Shaping a minibinder against a TonB C-terminal domain

A proline sits in an exposed strand of the TonB C-terminal domain-containing protein from Comamonadaceae, offering its ring to a binder helix while the backbone beside it pairs with a binder strand.

Target sequence: MEVTQGQTQYIREPRVTYPAMSKRLGEAGVVIVAVYFNNAGIPKRAEIFKSSGYDRLDQAARDAALSSQVTPFRQPGANEATVYLLKAPFNFTLTQ

Starting minibinder: MASLFNFKESHSREFLVRQIRQAGSVPELIEELFRASKRYESESERERFRREVREALLEEAPENVDYFEAMMDNGFPATVRQ

The two are predicted to dock like this:
């Protein structure tokens, strides 16, 4: 099931680190990560929905998304195999 | 008595288009707009605001529409600085 409205809250926000080499090389941009949560709000899989154009930034965002946790889902008709998709946005900005 | 009914015109389509056009960083402006959306107490007003922002982005910076929609659905700001 896709979560397309503000129906969930982070218990643990994504912990993102700007890769040091990306800072050195001036790499910046937006990444959107598709994160798949189970019923308990635990991330099980993440993939790049929209790339920044830089693999290092994309991977940093993916790892951050997998470090997160959201409130449990309560969806009628759901079972233990139900997954919930949330698109997590990241904007890597070099402002010093 | 100019348009007191238009209190929300500070976030009208025309105002938003100008803000986007003048923005140094559209993703950062989107984060500001996301925070502003929390000031609306009515769900219908928030939905109207979301629609107006989406349409303004489609007009001026369509490559940023996915970022805005993800932020509104996610509820978590995305700017990473260091």
């Amino acid at each position: 099931m896709e979560v397309t409205q503000g129906q969930t809250q982070y218990i643990r926000e994504p912990r993102v680190t700007y890769p040091a080499m990306s800072k050195r090389l001036g790499e910046a941009g937006v990444v959107i990560v598709a994160v798949y949560f189970n019923n308990a709000g635990i991330p099980k899989r993440a993939e790049i929905f929209k790339s920044s154009g830089y693999d290092r930034l994309d991977q940093a965002a993916r790892d951050a998304a997998l470090s997160s946790q959201v409130t449990p889902f309560r969806q009628p008709g759901a079972n233990e195999a139900t997954v919930y998709l949330l698109k997590a946005p990241f904007n890597f900005t070099l402002t010093q | 008595m100019a348009s007191l009914f238009n209190f929300k015109e500070s976030h009208s389509r025309e105002f938003l288009v100008r803000q986007i056009r003048q923005a140094g960083s559209v993703p950062e402006l989107i984060e500001e707009l996301f925070r502003a959306s929390k000031r609306y107490e009515s769900e219908s007003e928030r939905e109207r605001f979301r629609r107006e922002v989406r349409e303004a982005l489609l007009e001026e910076a369509p490559e940023n529409v996915d970022y805005f929609e993800a932020m509104m659905d996610n509820g978590f700001p995305a700017t990473v600085r260091q």

All structures and binding changes here are computed, not measured in a laboratory.

That proline is the target's P89. At the start, Y67, A70 and N74 of binder helix 4 gather around it. Binder A78 and V80 lie in the strand that pairs with target N91 and T93, and P27 of binder helix 2 rests against target V30.

Q: If we make Y67L/N74I/A78T, do we lose affinity?

A: Yes, predicted affinity falls sharply. Originally, binder Y67 lies against target V30, P89 and N91, N74 hydrogen-bonds to target Y10 and the K87 backbone, and A78 touches target F90. The variant has no reliable placement. Isoleucine cannot make asparagine's side-chain bonds, but any of the mutations could be responsible.

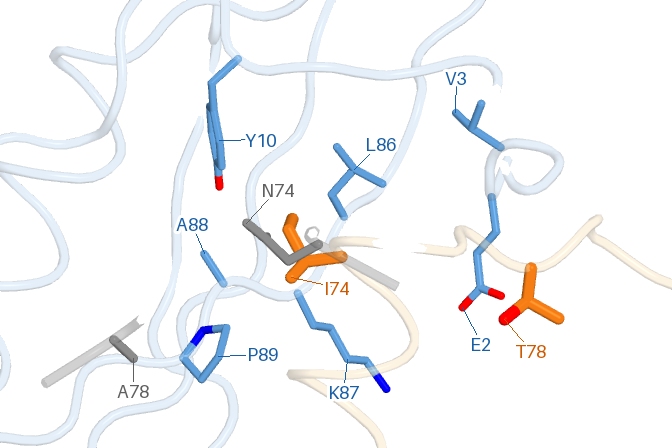
Binder N74I and A78T near target Y10, L86, K87 and P89, with old side chains gray, new ones orange and target residues blue. Only one of the repeated predictions is pictured each time, with dashes for its possible hydrogen bonds; a bond that most other predictions lack is treated as absent in the text.

Q: Can Y67D be regarded as beneficial for engaging the target?

A: No, it is predicted to be highly detrimental. This mutation alone leaves the binder without a convincing position. Aspartate probably fails because it puts a short, charged group where a broad ring covers the nonpolar target residues V30 and P89.

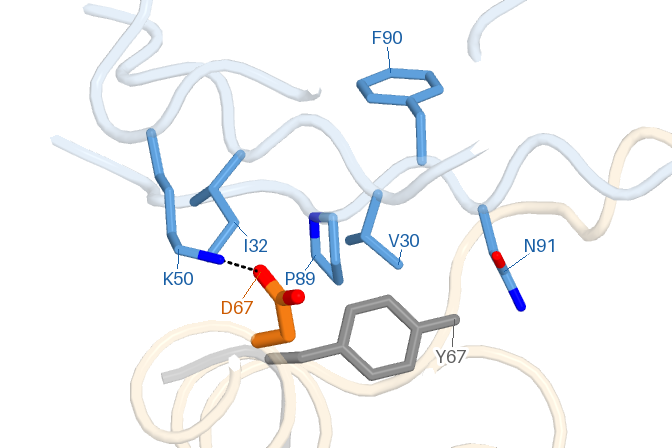
Binder Y67D with target V30, I32, P89 and N91.

Q: Is E28Y/E63R/R81T a gain, a loss, or neutral for binding?

A: A large predicted loss. In the starting design, binder E28 in helix 2 and R81 in the strand only graze the target around T93, while E63 in helix 4 bonds through its backbone to target K50. These modest contacts do not explain why the variant finds no dependable fit.

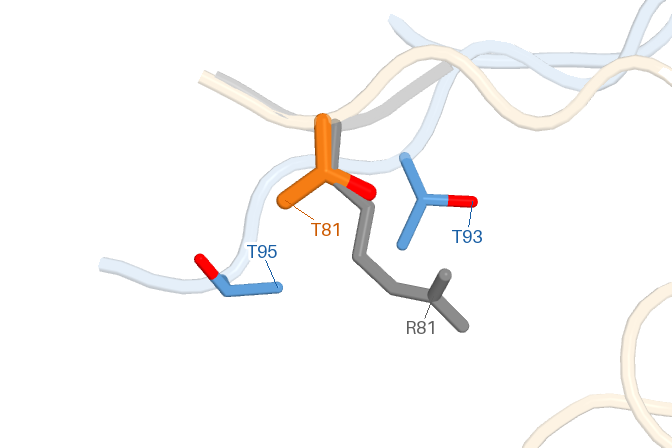
Binder R81T beside target T93 and T95.

Q: Does Y67F/N74H/F76E impair binding?

A: Yes, modelled binding is severely impaired, and the docking becomes uncertain. The binder loses Y67's hydroxyl, N74's amide and the F76 loop ring that leans on target Y10, E13 and P14. Glutamate might repel target E13, though its effect is not isolated.

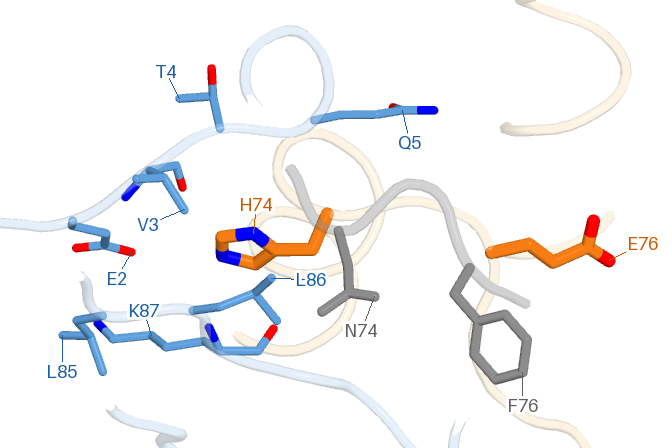
Binder N74H and F76E with target T4, Q5, L86 and K87.

Q: How does E28D/F76K/A78F/V80A rate as a modification?

A: Strongly beneficial, by prediction, and it replaces the start as the best design so far. Binder D28 hydrogen-bonds to target N91, T93 and T95, where the longer glutamate makes only glancing contact. K76 trades ring packing for a salt bridge with target E13. F78 reaches beyond target F90 to Y10, E13, P14 and P89, covering the patch F76 vacates. A80 keeps valine's contacts with target V16, Y18 and F92, and binder E31 gains a hydrogen bond to target N91. No single mutation can claim the credit.

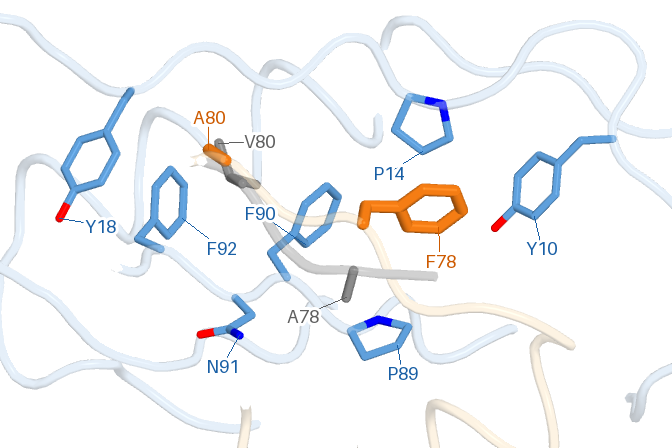
Binder V80A and A78F among target Y10, P14, Y18, F90 and F92.

Q: If we make E31K/A70S/F78R/A80E, do we lose affinity?

A: Yes, expected affinity drops steeply, and no trustworthy arrangement emerges. Binder E31 supplies a bond to target N91, while A70, F78 and A80 face largely nonpolar target surfaces. Burying polar or charged groups there is plausibly costly.

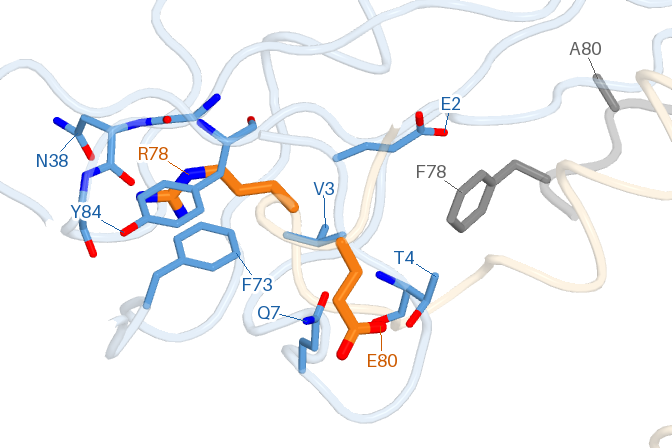
Binder F78R and A80E, laid onto the earlier design's pose, with target V3, T4, F37 and Y84.

Q: Can P27W be considered helpful for engaging the target?

A: No, it is very detrimental in the prediction. Tryptophan keeps proline's contact with target V30 and adds G29, but binder D28 loses its bonds to target N91, T93 and T95. The bulky replacement seems to displace its neighbor.

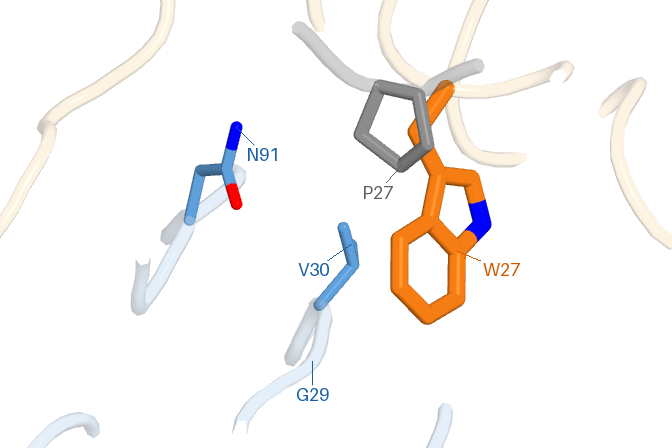
Binder P27W near target G29, V30 and N91.

Q: Should E31L/G75V/K76V be labelled a gain, a loss, or neutral?

A: A heavy computed loss, with no settled binding position. Leucine cannot reproduce binder E31's bond to target N91, nor valine the K76 salt bridge to target E13. Binder G75 only brushes target Q5, but its flexibility may matter to the loop.

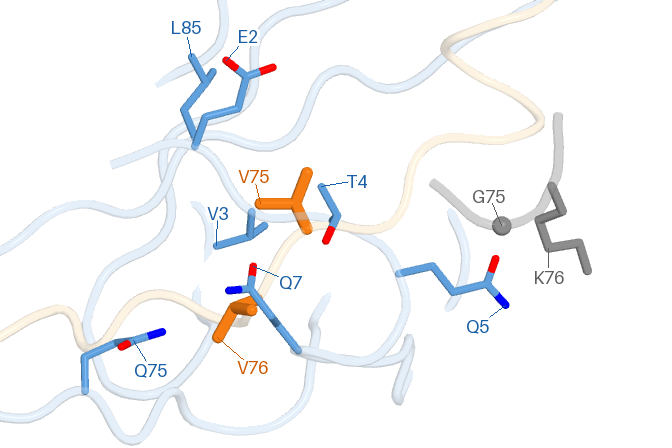
Binder G75V and K76V, overlaid on the earlier design's pose, with target T4, Q5 and Q7.

Q: Does N64R/M71V/F78M impair binding?

A: Yes, predicted binding is impaired. In binder helix 4, R64 gains only a faint touch of target V30, and V71 settles against target P89. M78 preserves strand pairing but loses phenylalanine's packing against target E13 and P89. Binder D28 and R81 also lose bonds to target T95, although Q82 picks up bonding there. The missing ring is one possible cause.

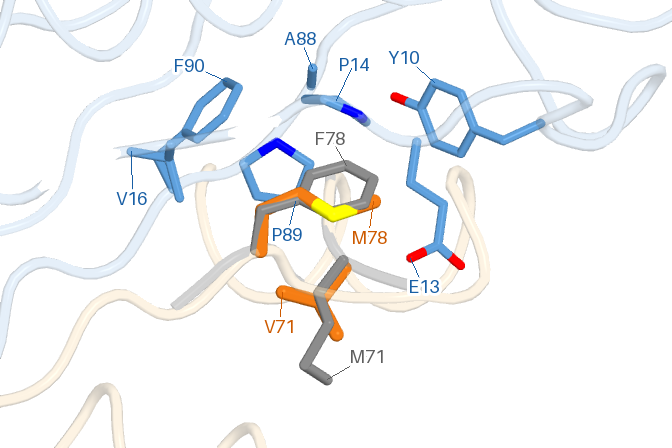
Binder F78M and M71V with target Y10, P14, P89 and F90.

Q: How does M71I rate as a modification?

A: Beneficial, according to the prediction, and it joins the best design so far. Methionine hardly reaches target P89, whereas isoleucine sits against it. A branched, less flexible side chain probably fits the proline ring more snugly.

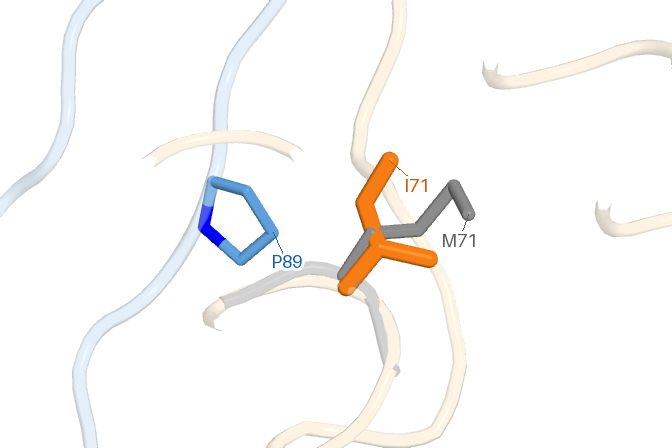
Binder M71I beside target P89.

Q: If we make A70V, do we lose affinity?

A: Yes, computed affinity falls. Valine adds target K87 to alanine's contacts with I32 and P89, but binder N74 loses its hold on target Y10 and L86. The extra bulk appears to disturb the next turn of helix 4.

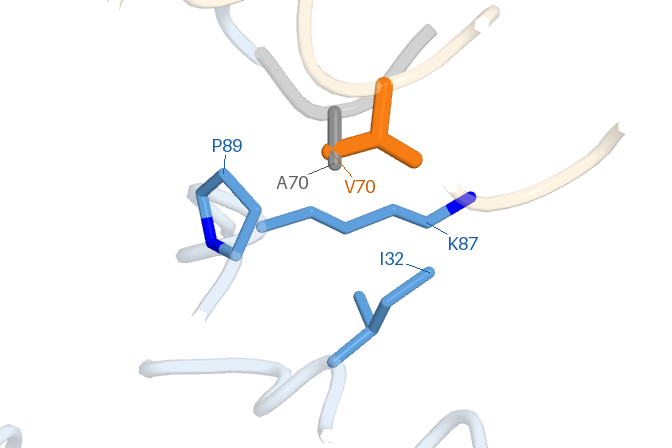
Binder A70V with target I32, K87 and P89.

Q: Can S10A be regarded as beneficial?

A: No, it is predicted to be inconsequential and is not kept at this point. Neither residue at this binder loop position makes lasting contact with the target.

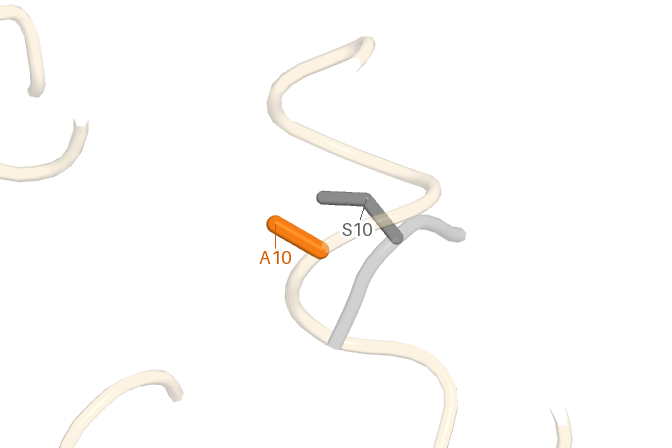
Binder S10A, with no target residue close enough to draw.

Q: Is P27Q a gain, a loss, or neutral?

A: A predicted loss. Glutamine still meets target V30, yet binder D28 again loses its bonds to target N91, T93 and T95. Since tryptophan does the same, proline's compact, rigid ring may be what positions D28.

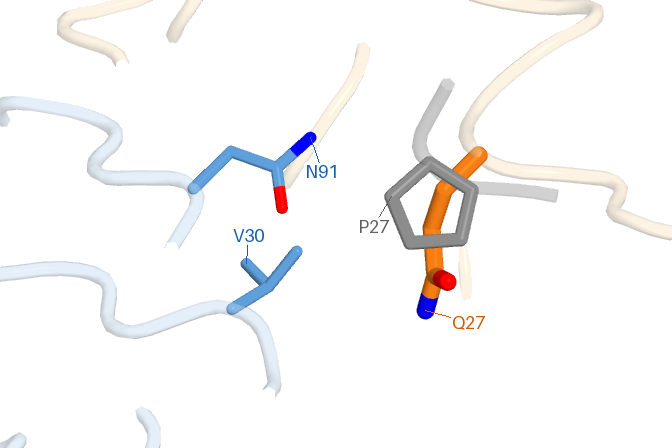
Binder P27Q near target V30 and N91.

Q: Does Q22R impair binding?

A: No, modelled binding stays about the same, and the mutation is not carried forward. This position in binder helix 1 has no stable target contact before or after.

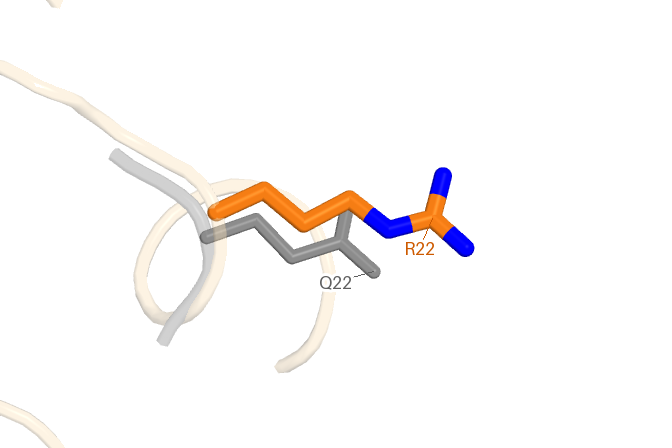
Binder Q22R, with no target residue in drawing range.

Q: How does N64Y/Y67I/T79Q/Q82L rate as a modification?

A: Very harmful, by prediction. Binder Y64 makes no lasting contact, and I67 leaves target P89 and N91 for I32 and K50. In the strand, Q79 gains a hydrogen bond to target N91, but terminal L82 loses its backbone pairing with target T93. Binder D28's bonds vanish too, so the damage may have several sources.

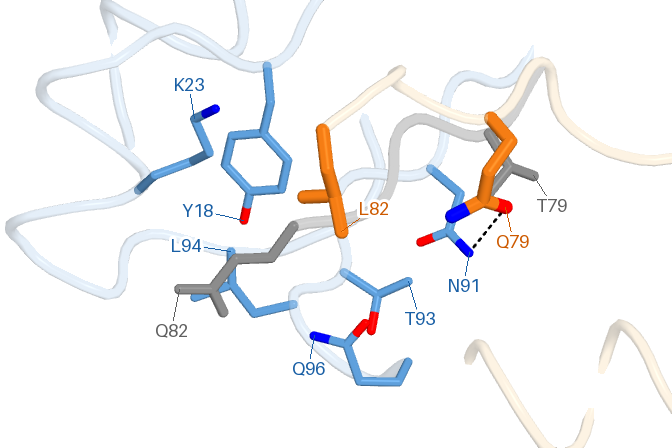
Binder Q82L and T79Q with target Y18, K23, N91 and T93.

Q: If we make E31H/D73E/N74V/A80D, do we lose affinity?

A: Yes, predicted affinity falls a long way. Binder H31 loses the bond to target N91, E73 exchanges a backbone bond with target Q5 for contact with L86, and V74 cannot bond to target Y10. D80 shifts toward target T17 and Y18, abandoning the pairing with N91 and T93, and binder D28 lets go as well. Like the earlier trial containing A80E, this suggests that an acid suits position 80 poorly.

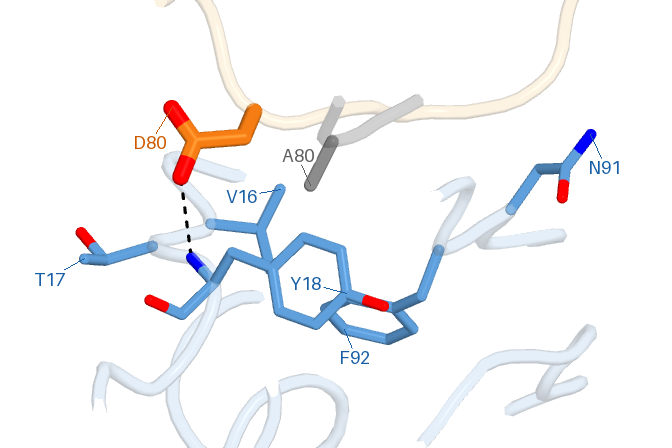
Binder A80D among target V16, T17, Y18 and F92.

Q: Can S10A/M72E/Q82M be regarded as beneficial for engaging the target?

A: Yes, it is predicted to be beneficial and becomes the best design so far. Binder M82 keeps glutamine's contacts with target K23, T93 and L94, adding packing against Y18 and a backbone bond to Q96. Binder N74 also bonds to the target's K87 backbone. E72, like the methionine it replaces, only skims target Q5, and S10A alone is neutral. A flexible, nonpolar side chain at 82 is thus a plausible explanation, though not an isolated one.

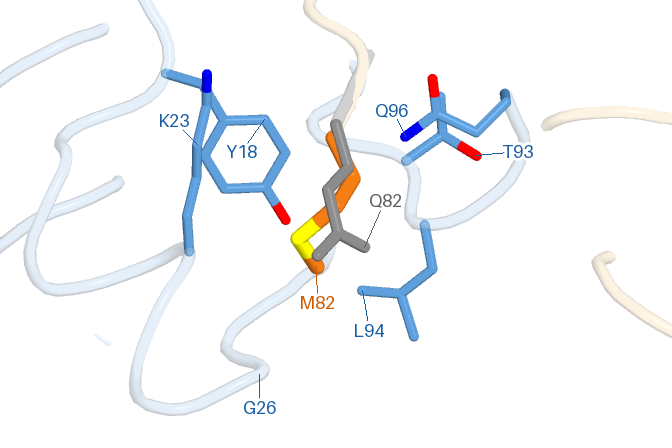
Binder Q82M with target Y18, K23, L94 and Q96.

The best design overall carries S10A/E28D/M71I/M72E/F76K/A78F/V80A/Q82M and is predicted to bind far better than the start.

Final sequence: MASLFNFKEAHSREFLVRQIRQAGSVPDLIEELFRASKRYESESERERFRREVREALLEEAPENVDYFEAIEDNGKPFTARM

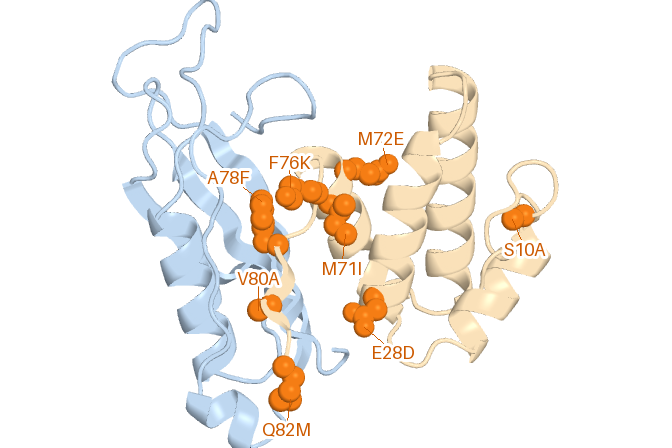
The whole final complex, with the target pale blue, the binder pale orange and side chains that differ from the start as orange spheres.

The predictions favor a binder strand paired with the target's backbone from P89 to T93, with an aromatic ring at binder position 78, a small nonpolar residue at 80 and methionine just beyond at 82. Around target P89, they favor binder Y67, a small A70 and a branched I71. Polar anchors complete the interface: binder D28 and E31 toward the target strand, N74 toward target Y10, and K76 toward target E13. Single mutations support the choices at binder positions 27, 67, 70 and 71, while the rest are inferred from grouped changes.

The predictions argue against charge at binder positions 67, 78 and 80, extra bulk at 70, and swapping polar anchors for nonpolar side chains. They also favor keeping binder P27, since both replacements tried still touch the target but cost D28 its hydrogen bonds.